The target was a PIN domain nuclease from Flavobacterium sp.

Target sequence: MYLLDTNAIIDYLNNKLSSETNILMDNISIPQISIATRIELSILPNADEKQIEIINQYISYCTVFELTEDVVLKIIEIRKKYKIRDFDSIIAATALVHKLTLITSDKDFNNIRKLKIIAPNKL

Starting binder sequence: MLDEFEEAVDEIIENAGDESIFNMSAFLLVFMIRRDAYENDKEAVRKALSLAAEVRERAREAGNLEELKRGLRSAFDDYAAKVRQ

In silico complex, binder last:
Amino acid sequence: MYLLDTNAIIDYLNNKLSSETNILMDNISIPQISIATRIELSILPNADEKQIEIINQYISYCTVFELTEDVVLKIIEIRKKYKIRDFDSIIAATALVHKLTLITSDKDFNNIRKLKIIAPNKL
Amino acid sequence: MLDEFEEAVDEIIENAGDESIFNMSAFLLVFMIRRDAYENDKEAVRKALSLAAEVRERAREAGNLEELKRGLRSAFDDYAAKVRQ
Repeated sequence: MYLLDTNAIIDYLNNKLSSETNILMDNISIPQISIATRIELSILPNADEKQIEIINQYISYCTVFELTEDVVLKIIEIRKKYKIRDFDSIIAATALVHKLTLITSDKDFNNIRKLKIIAPNKL
Repeated sequence: MLDEFEEAVDEIIENAGDESIFNMSAFLLVFMIRRDAYENDKEAVRKALSLAAEVRERAREAGNLEELKRGLRSAFDDYAAKVRQ
């Protein structure tokens, strides 16, 4: 099962992904995101009001993982061990606790032990 | 549900003012169609996946917004005909 990051979702909706990655994404019946991604999708600085509306409709179909105590403890562990951004630590912790493969192009995640990652392919 | 999806296609074609709005609206619709198909059967899922692939292919071949809109109309009409069989 997969956890999606912000850019993967935006590229999927804008037809920017390769056929192989589109097939992977199309076979996800219920998209799953962290609370960090839910926030990022709502505050995209380069999106106009209509684009934000469409994105919010997509979010309404997602499972949004809560910051449960086990996720919080994992965030703390990650932040002590790795040099990553606050939102990225939330995403990584969510994927690890729920045993999800993270779909992201962000190479900052590659150093996190036990985190499974698939990089989406663009055209 | 098919009637509601057709109304959504009509709305996208009438109201999308640029390529980005068109793509996001169309691919949200295609996602919603697949979501609905997962609650039915494998044949419905196959038809919805075929629609998604066709809409993407036509969108990549289109040179302007009007060609994008015609591609969505054609792909959806083919899909709807198969669903009604």

All structures and changes in binding described here were predicted by computation, and none was measured.

The first mutant was Arg35Trp, in the binder's second helix, where the arginine lay against target Tyr61 and hydrogen-bonded to its backbone. Predicted affinity fell sharply, and the starting design remained the baseline. The mutant could not be placed on the target with confidence. A rigid indole probably could not replace a flexible side chain reaching for a backbone carbonyl.

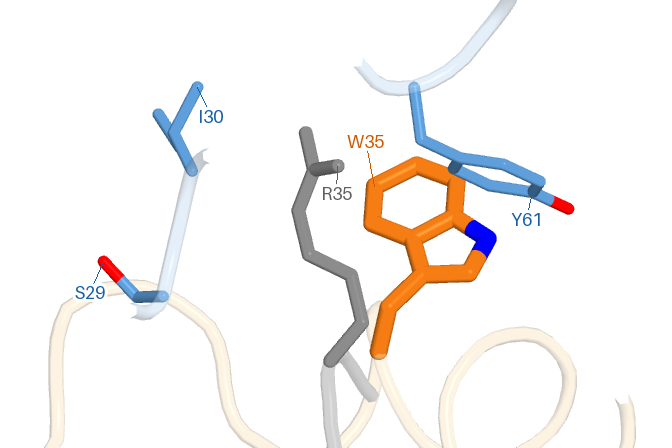
Arg35Trp overlaid on the baseline's pose near target Ser29, Ile30 and Tyr61, with the old side chain gray, the new one orange and target residues blue. These views use one predicted model apiece and draw its polar contacts as dashes; some don't hold up in repeat predictions, and the text doesn't count them.

Ile21Thr changed a residue early in the same helix that rested on target Lys50 and Gln51. The mutant was predicted to bind better and became the baseline. Threonine hydrogen-bonded to Gln51, and farther away binder Arg60 gained a hydrogen bond to target Ser19. A small hydroxyl-bearing residue likely suited this polar patch better than a hydrocarbon did.

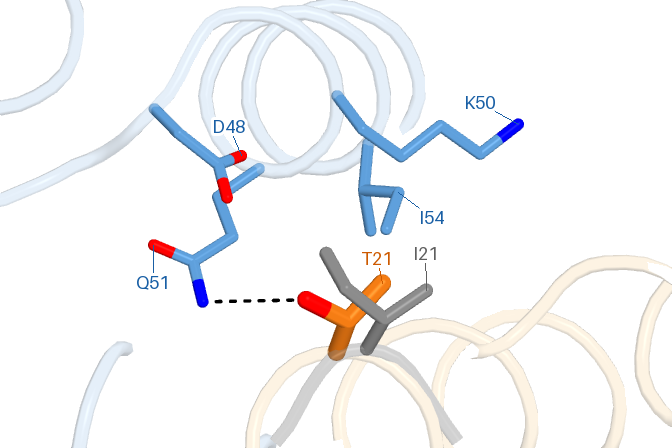
Ile21Thr beside target Asp48, Lys50, Gln51 and Ile54.

Phe31Trp altered a mid-helix ring that sat against target Pro31, Tyr58 and Tyr61. Predicted affinity rose, and the edit was carried forward. Tryptophan kept those partners, extended to target Tyr12, Asp26 and Ser29, and hydrogen-bonded to the backbone of Ile28. The indole apparently filled the site more fully while supplying a donor that phenylalanine lacked.

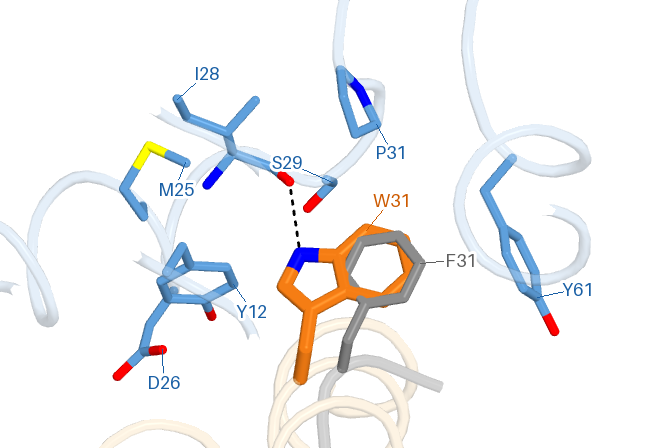
Phe31Trp among target Tyr12, Asp26, Ile28, Ser29, Pro31 and Tyr61.

Next came Ser20Asn + Leu28Ile + Ala59Phe. In the second helix, Ser20 hydrogen-bonded to target Gln51 and Leu28 leaned on target Ile54, Gln57 and Tyr58; Ala59, in the third, had no regular partner. The mutant came out far behind in the prediction and was dropped. Asn20 only brushed Gln51, Ile28 lost Gln57, and Phe59 grazed target Asn15. Poorer packing along the helix may have contributed, but the edits could not be separated.

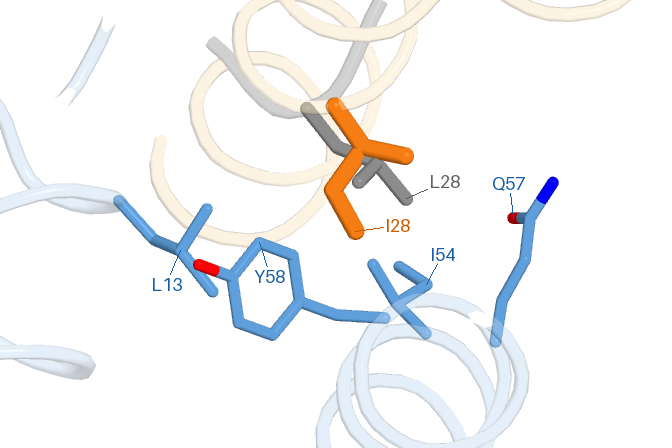
Leu28Ile near target Leu13, Ile54, Gln57 and Tyr58.

Leu49Asn replaced a third-helix residue lying against target Asp26. It was a much poorer predicted binder, so the baseline stood. Asparagine made no lasting target contact, binder Trp31 lost Asp26, and binder Arg56 lost a hydrogen bond to target Tyr12. Leucine's nonpolar bulk may have supported these neighbors as well as touching the target itself.

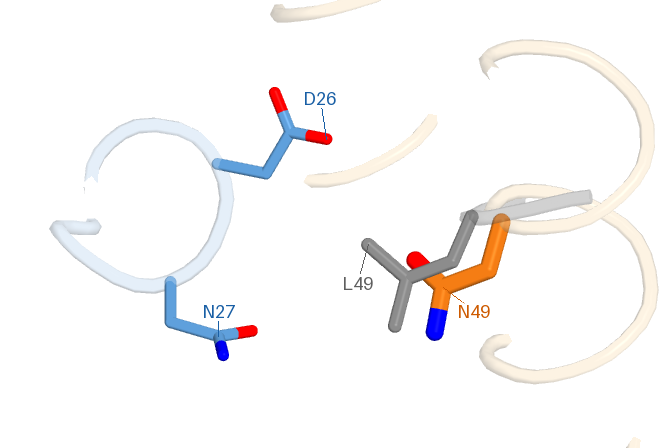
Leu49Asn near target Asp26 and Asn27.

Ser20Thr added a methyl group to the serine that hydrogen-bonded to target Gln51. Predicted binding was essentially unchanged, and serine was retained. Threonine only skimmed target Asn14 and Gln51, suggesting that the original hydrogen bond contributed little.

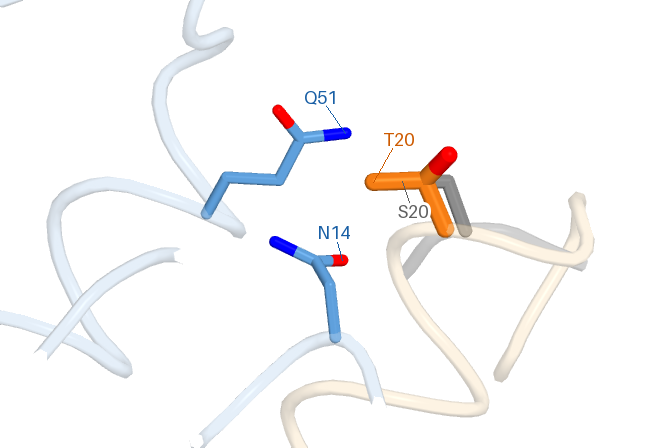
Ser20Thr beside target Asn14 and Gln51.

Arg56Leu changed a third-helix residue that formed a salt bridge with target Asp26, hydrogen-bonded to Tyr12, lay against Asn15 and Asn22, and bonded to Asn15 through its own backbone. Predicted binding was greatly reduced, and the edit was discarded. No reliable complex emerged. Leucine offered neither charge nor side-chain donors, which this polar site probably needed.

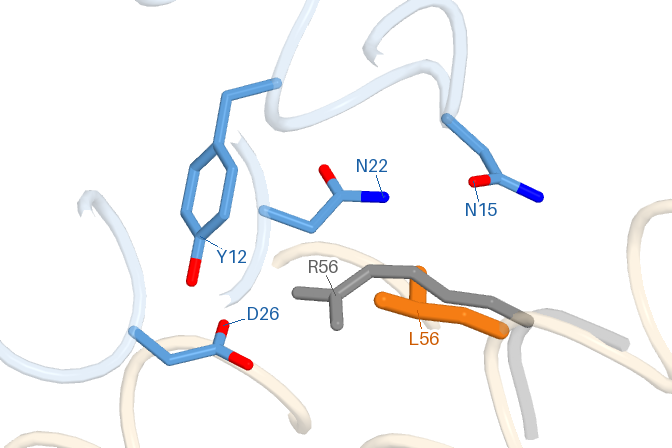
Arg56Leu overlaid on the baseline's pose near target Tyr12, Asn15, Asn22 and Asp26.

Met24Phe + Phe27Ser + Ala81Arg followed. In the second helix, Met24 contacted target Gln51, Ile54 and Ile55, and Phe27 covered target Leu13, Asn14 and Asn15; Ala81, in the fourth, had no steady partner. This mutant came out ahead in the prediction and became the baseline with all three edits. Phe24 kept methionine's partners, added target Ile10, Leu13 and Asn14, and made a backbone-to-backbone hydrogen bond with Leu13. Ser27 hydrogen-bonded to the target backbone at Tyr12 and Leu13, while Arg81 stayed out of contact. Elsewhere, binder Glu11 formed a salt bridge with target Lys50, and binder Ser20 and Thr21 bonded to target Asn14 and Asp48, respectively. Shrinking position 27 may have let the helix settle closer, though no edit was tested alone.

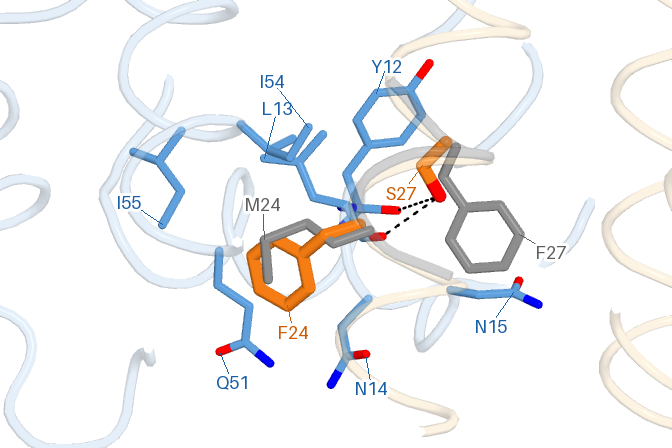
Met24Phe and Phe27Ser with target Tyr12, Leu13, Asn14, Asn15, Gln51, Ile54 and Ile55.

In Asp18Tyr + Phe24Ala + Leu49Pro, the binder's loop aspartate had sat near the like charge of target Asp48, Phe24 had filled the patch around target Leu13 and Ile54, and Leu49 had touched target Asp26 and Asn27. Predicted affinity fell steeply, leaving the baseline in place. Tyr18 and Pro49 found no steady partners, and Ala24 retained only Leu13 and Ile54. Lost packing and a proline inside a helix plausibly outweighed any relief of charge repulsion.

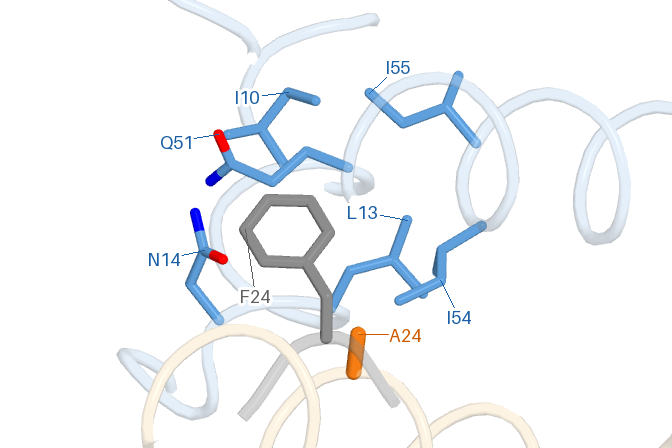
Phe24Ala near target Ile10, Leu13, Asn14, Gln51, Ile54 and Ile55.

Ser20Leu removed a hydroxyl that by now bonded to both Asn14 and Gln51 of the target. The mutant was predicted to bind about as well as the baseline and was not adopted. Leucine rested against the same residues, and binder Asn23 picked up a hydrogen bond to Asn14. Position 20 seemed to accept packing in place of hydrogen bonding.

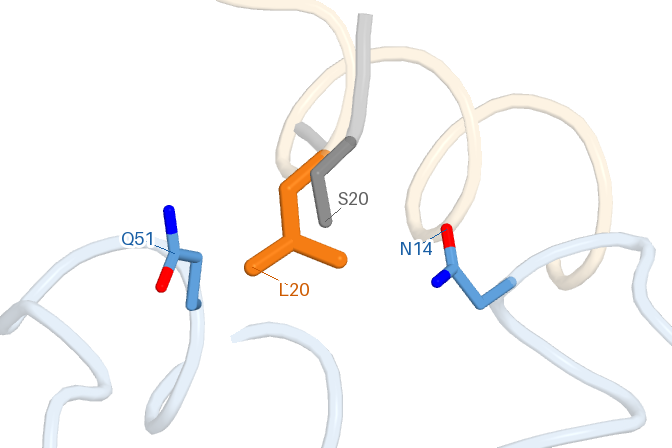
Ser20Leu beside target Asn14 and Gln51.

Ser20Thr + Phe24Met + Arg34Val changed that serine, the ring in the target's Leu13 and Ile54 patch, and a second-helix arginine that lay on target Asp26 and hydrogen-bonded to Asn27. Predicted affinity held level, and the baseline was kept. Met24 preserved all the ring's partners except Ile10. Thr20 and Val34 made only glancing contacts, while binder Tyr38 took up a hydrogen bond to Asn27. This suggested that position 24 needed hydrophobic bulk more than aromaticity, and that Arg34 was replaceable in this setting.

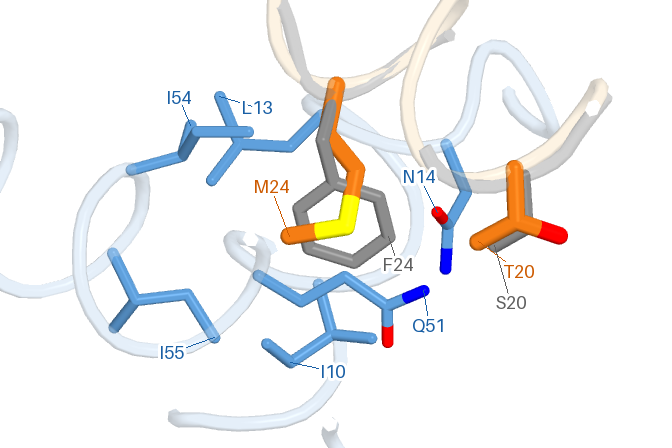
Phe24Met and Ser20Thr with target Ile10, Leu13, Asn14, Gln51, Ile54 and Ile55.

The next mutant was Ser27Ile + Arg35Asn + Arg56His. Ser27 bonded to the target backbone at Tyr12 and Leu13, Arg35 now bonded to the backbone of target Ser29 and lay against Ser29 and Tyr61, and Arg56 paired with target Asp26. It was predicted to bind far worse and was set aside. Its placement on the target was uncertain. Losing a hydroxyl and both long cationic side chains probably stripped away too much polar anchoring, though each edit's share was unknown.

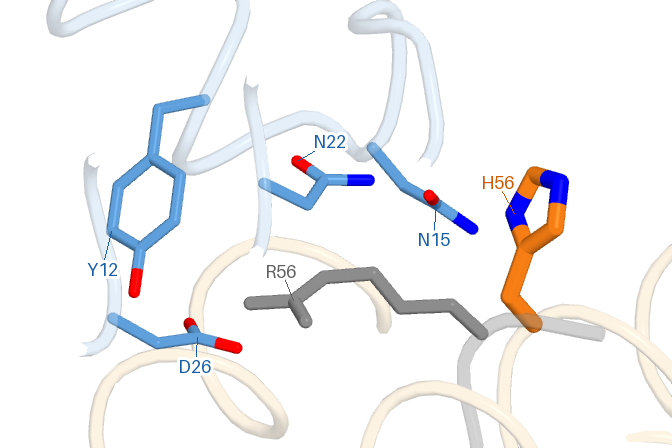
Arg56His overlaid on the baseline's pose near target Tyr12, Asn15, Asn22 and Asp26.

Arg56Gln put a neutral amide in place of the group that engaged target Tyr12 and Asp26. Predicted binding was reduced, and arginine stayed. Glutamine kept the contacts with target Asn15 and Asn22 and hydrogen-bonded to Asp26, but the salt bridge and the Tyr12 bond were gone. The loss was milder than with leucine, suggesting that a polar donor did part of the job while arginine's charge and reach did the rest.

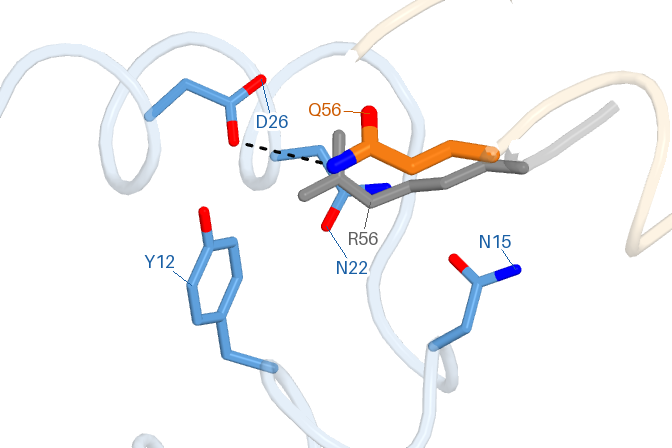
Arg56Gln among target Tyr12, Asn15, Asn22 and Asp26.

Arg35Lys + Glu39Asp + Ala52Leu altered the arginine against target Ser29 and Tyr61, a loop glutamate without a regular partner, and a third-helix alanine that grazed target Asp26. The mutant finished well behind in the prediction and was not kept. Lys35 retained the Ser29 backbone bond and the Tyr61 contact, Asp39 brushed Ser29, and Leu52 pressed on Asp26. Meanwhile, binder Trp31 lost Asp26, and binder Thr21 and Ser27 lost bonds to target Gln51 and Tyr12, respectively. Crowding by Leu52 was one possible cause, but the contacts did not settle it.

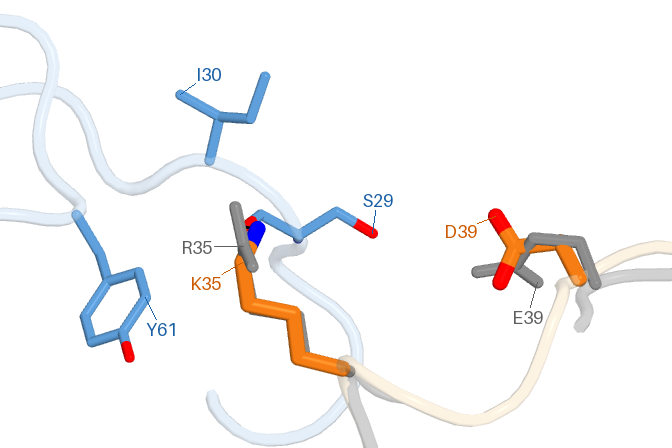
Arg35Lys and Glu39Asp near target Ser29, Ile30 and Tyr61.

Arg60Gln shortened a third-helix side chain that hydrogen-bonded to target Asn15 and the backbone of Leu17. The prediction showed no real change in binding, and the baseline remained. Glutamine made only light contact with Asn15, so arginine's bonds here were probably worth little, perhaps because water could replace them.

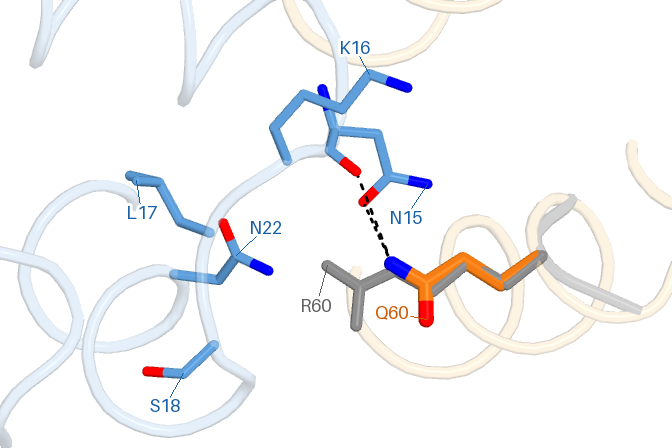
Arg60Gln near target Asn15, Lys16, Leu17, Ser18 and Asn22.

Asn23His changed a second-helix residue resting on target Asn14 and Asn15. It was neither a better nor a poorer predicted binder and was not carried forward. Histidine kept both contacts, so the site appeared to accept either polar group. Binder Arg56 and Arg60 lost hydrogen bonds without evident cost, although the salt bridge to target Asp26 survived.

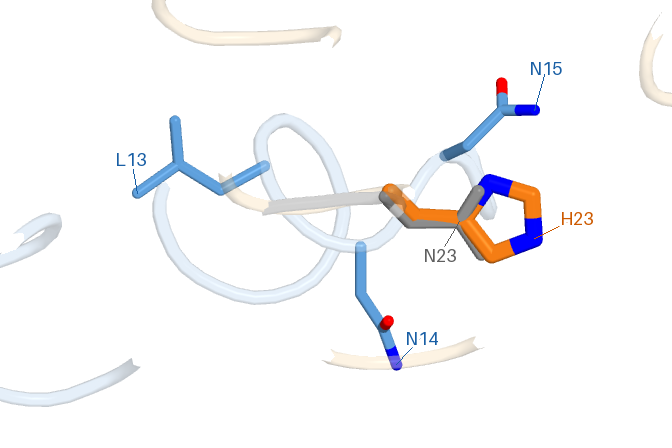
Asn23His beside target Leu13, Asn14 and Asn15.

Asp18Glu + Glu39Lys + Arg56Phe involved the loop aspartate near target Asp48, the unpartnered loop glutamate, and the arginine paired with target Asp26. Predicted affinity fell a long way, and the baseline held. No dependable binding arrangement was found. Given the single edits at position 56, the uncharged ring was the likeliest cause, though the loop edits could have contributed.

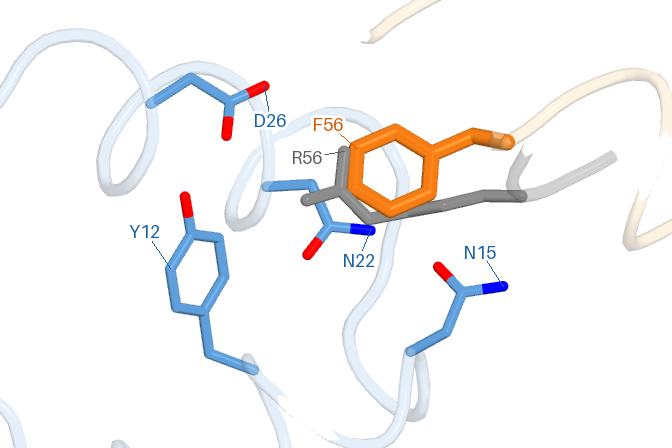
Arg56Phe overlaid on the baseline's pose near target Tyr12, Asn15, Asn22 and Asp26.

Met1Ser changed the binder's N-terminal residue, which had no lasting target contact. Predicted binding stayed about the same, and methionine was retained. Serine likewise touched nothing consistently, which probably explained the indifference.

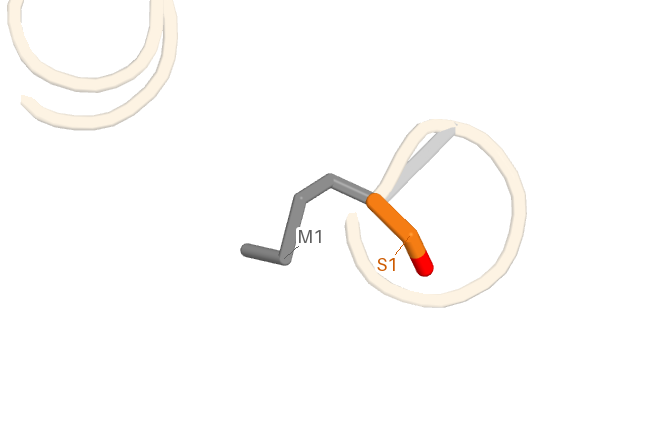
Met1Ser, with no target residue near enough to be drawn.

The best design overall carried Ile21Thr + Met24Phe + Phe27Ser + Phe31Trp + Ala81Arg. It was predicted to bind far better than the starting design, with a confidently modelled interface.

Final binder sequence: MLDEFEEAVDEIIENAGDESTFNFSASLLVWMIRRDAYENDKEAVRKALSLAAEVRERAREAGNLEELKRGLRSAFDDYARKVRQ

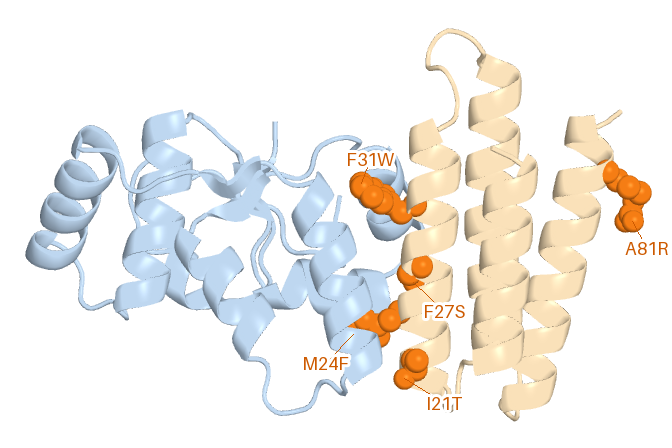
The whole final complex, with the target pale blue, the binder pale orange and side chains that differ from the start as orange spheres.

For this target, the predictions favored large side chains along the binder's second helix: tryptophan at 31, against target Tyr58 and Tyr61 and bonded to the Ile28 backbone, and phenylalanine or methionine at 24, against target Leu13, Ile54 and Ile55. Leu28 lay between them, though its value was never isolated. Small hydroxyl residues suited the polar spots, with threonine at 21 near target Gln51 and, on evidence from a combined mutant, serine at 27 against the target backbone. Arginine was preferred at 35, beside target Ser29 and Tyr61. On the third helix, the predictions favored arginine at 56 to pair with target Asp26, and leucine at 49 nearby. Binder positions 1, 20, 23, 60 and probably 34 offered latitude. The changes to avoid were loss of the positive charge at 56, especially to a hydrophobe, tryptophan at 35 and asparagine at 49, along with, less certainly, proline at 49, alanine at 24 and added bulk at 52.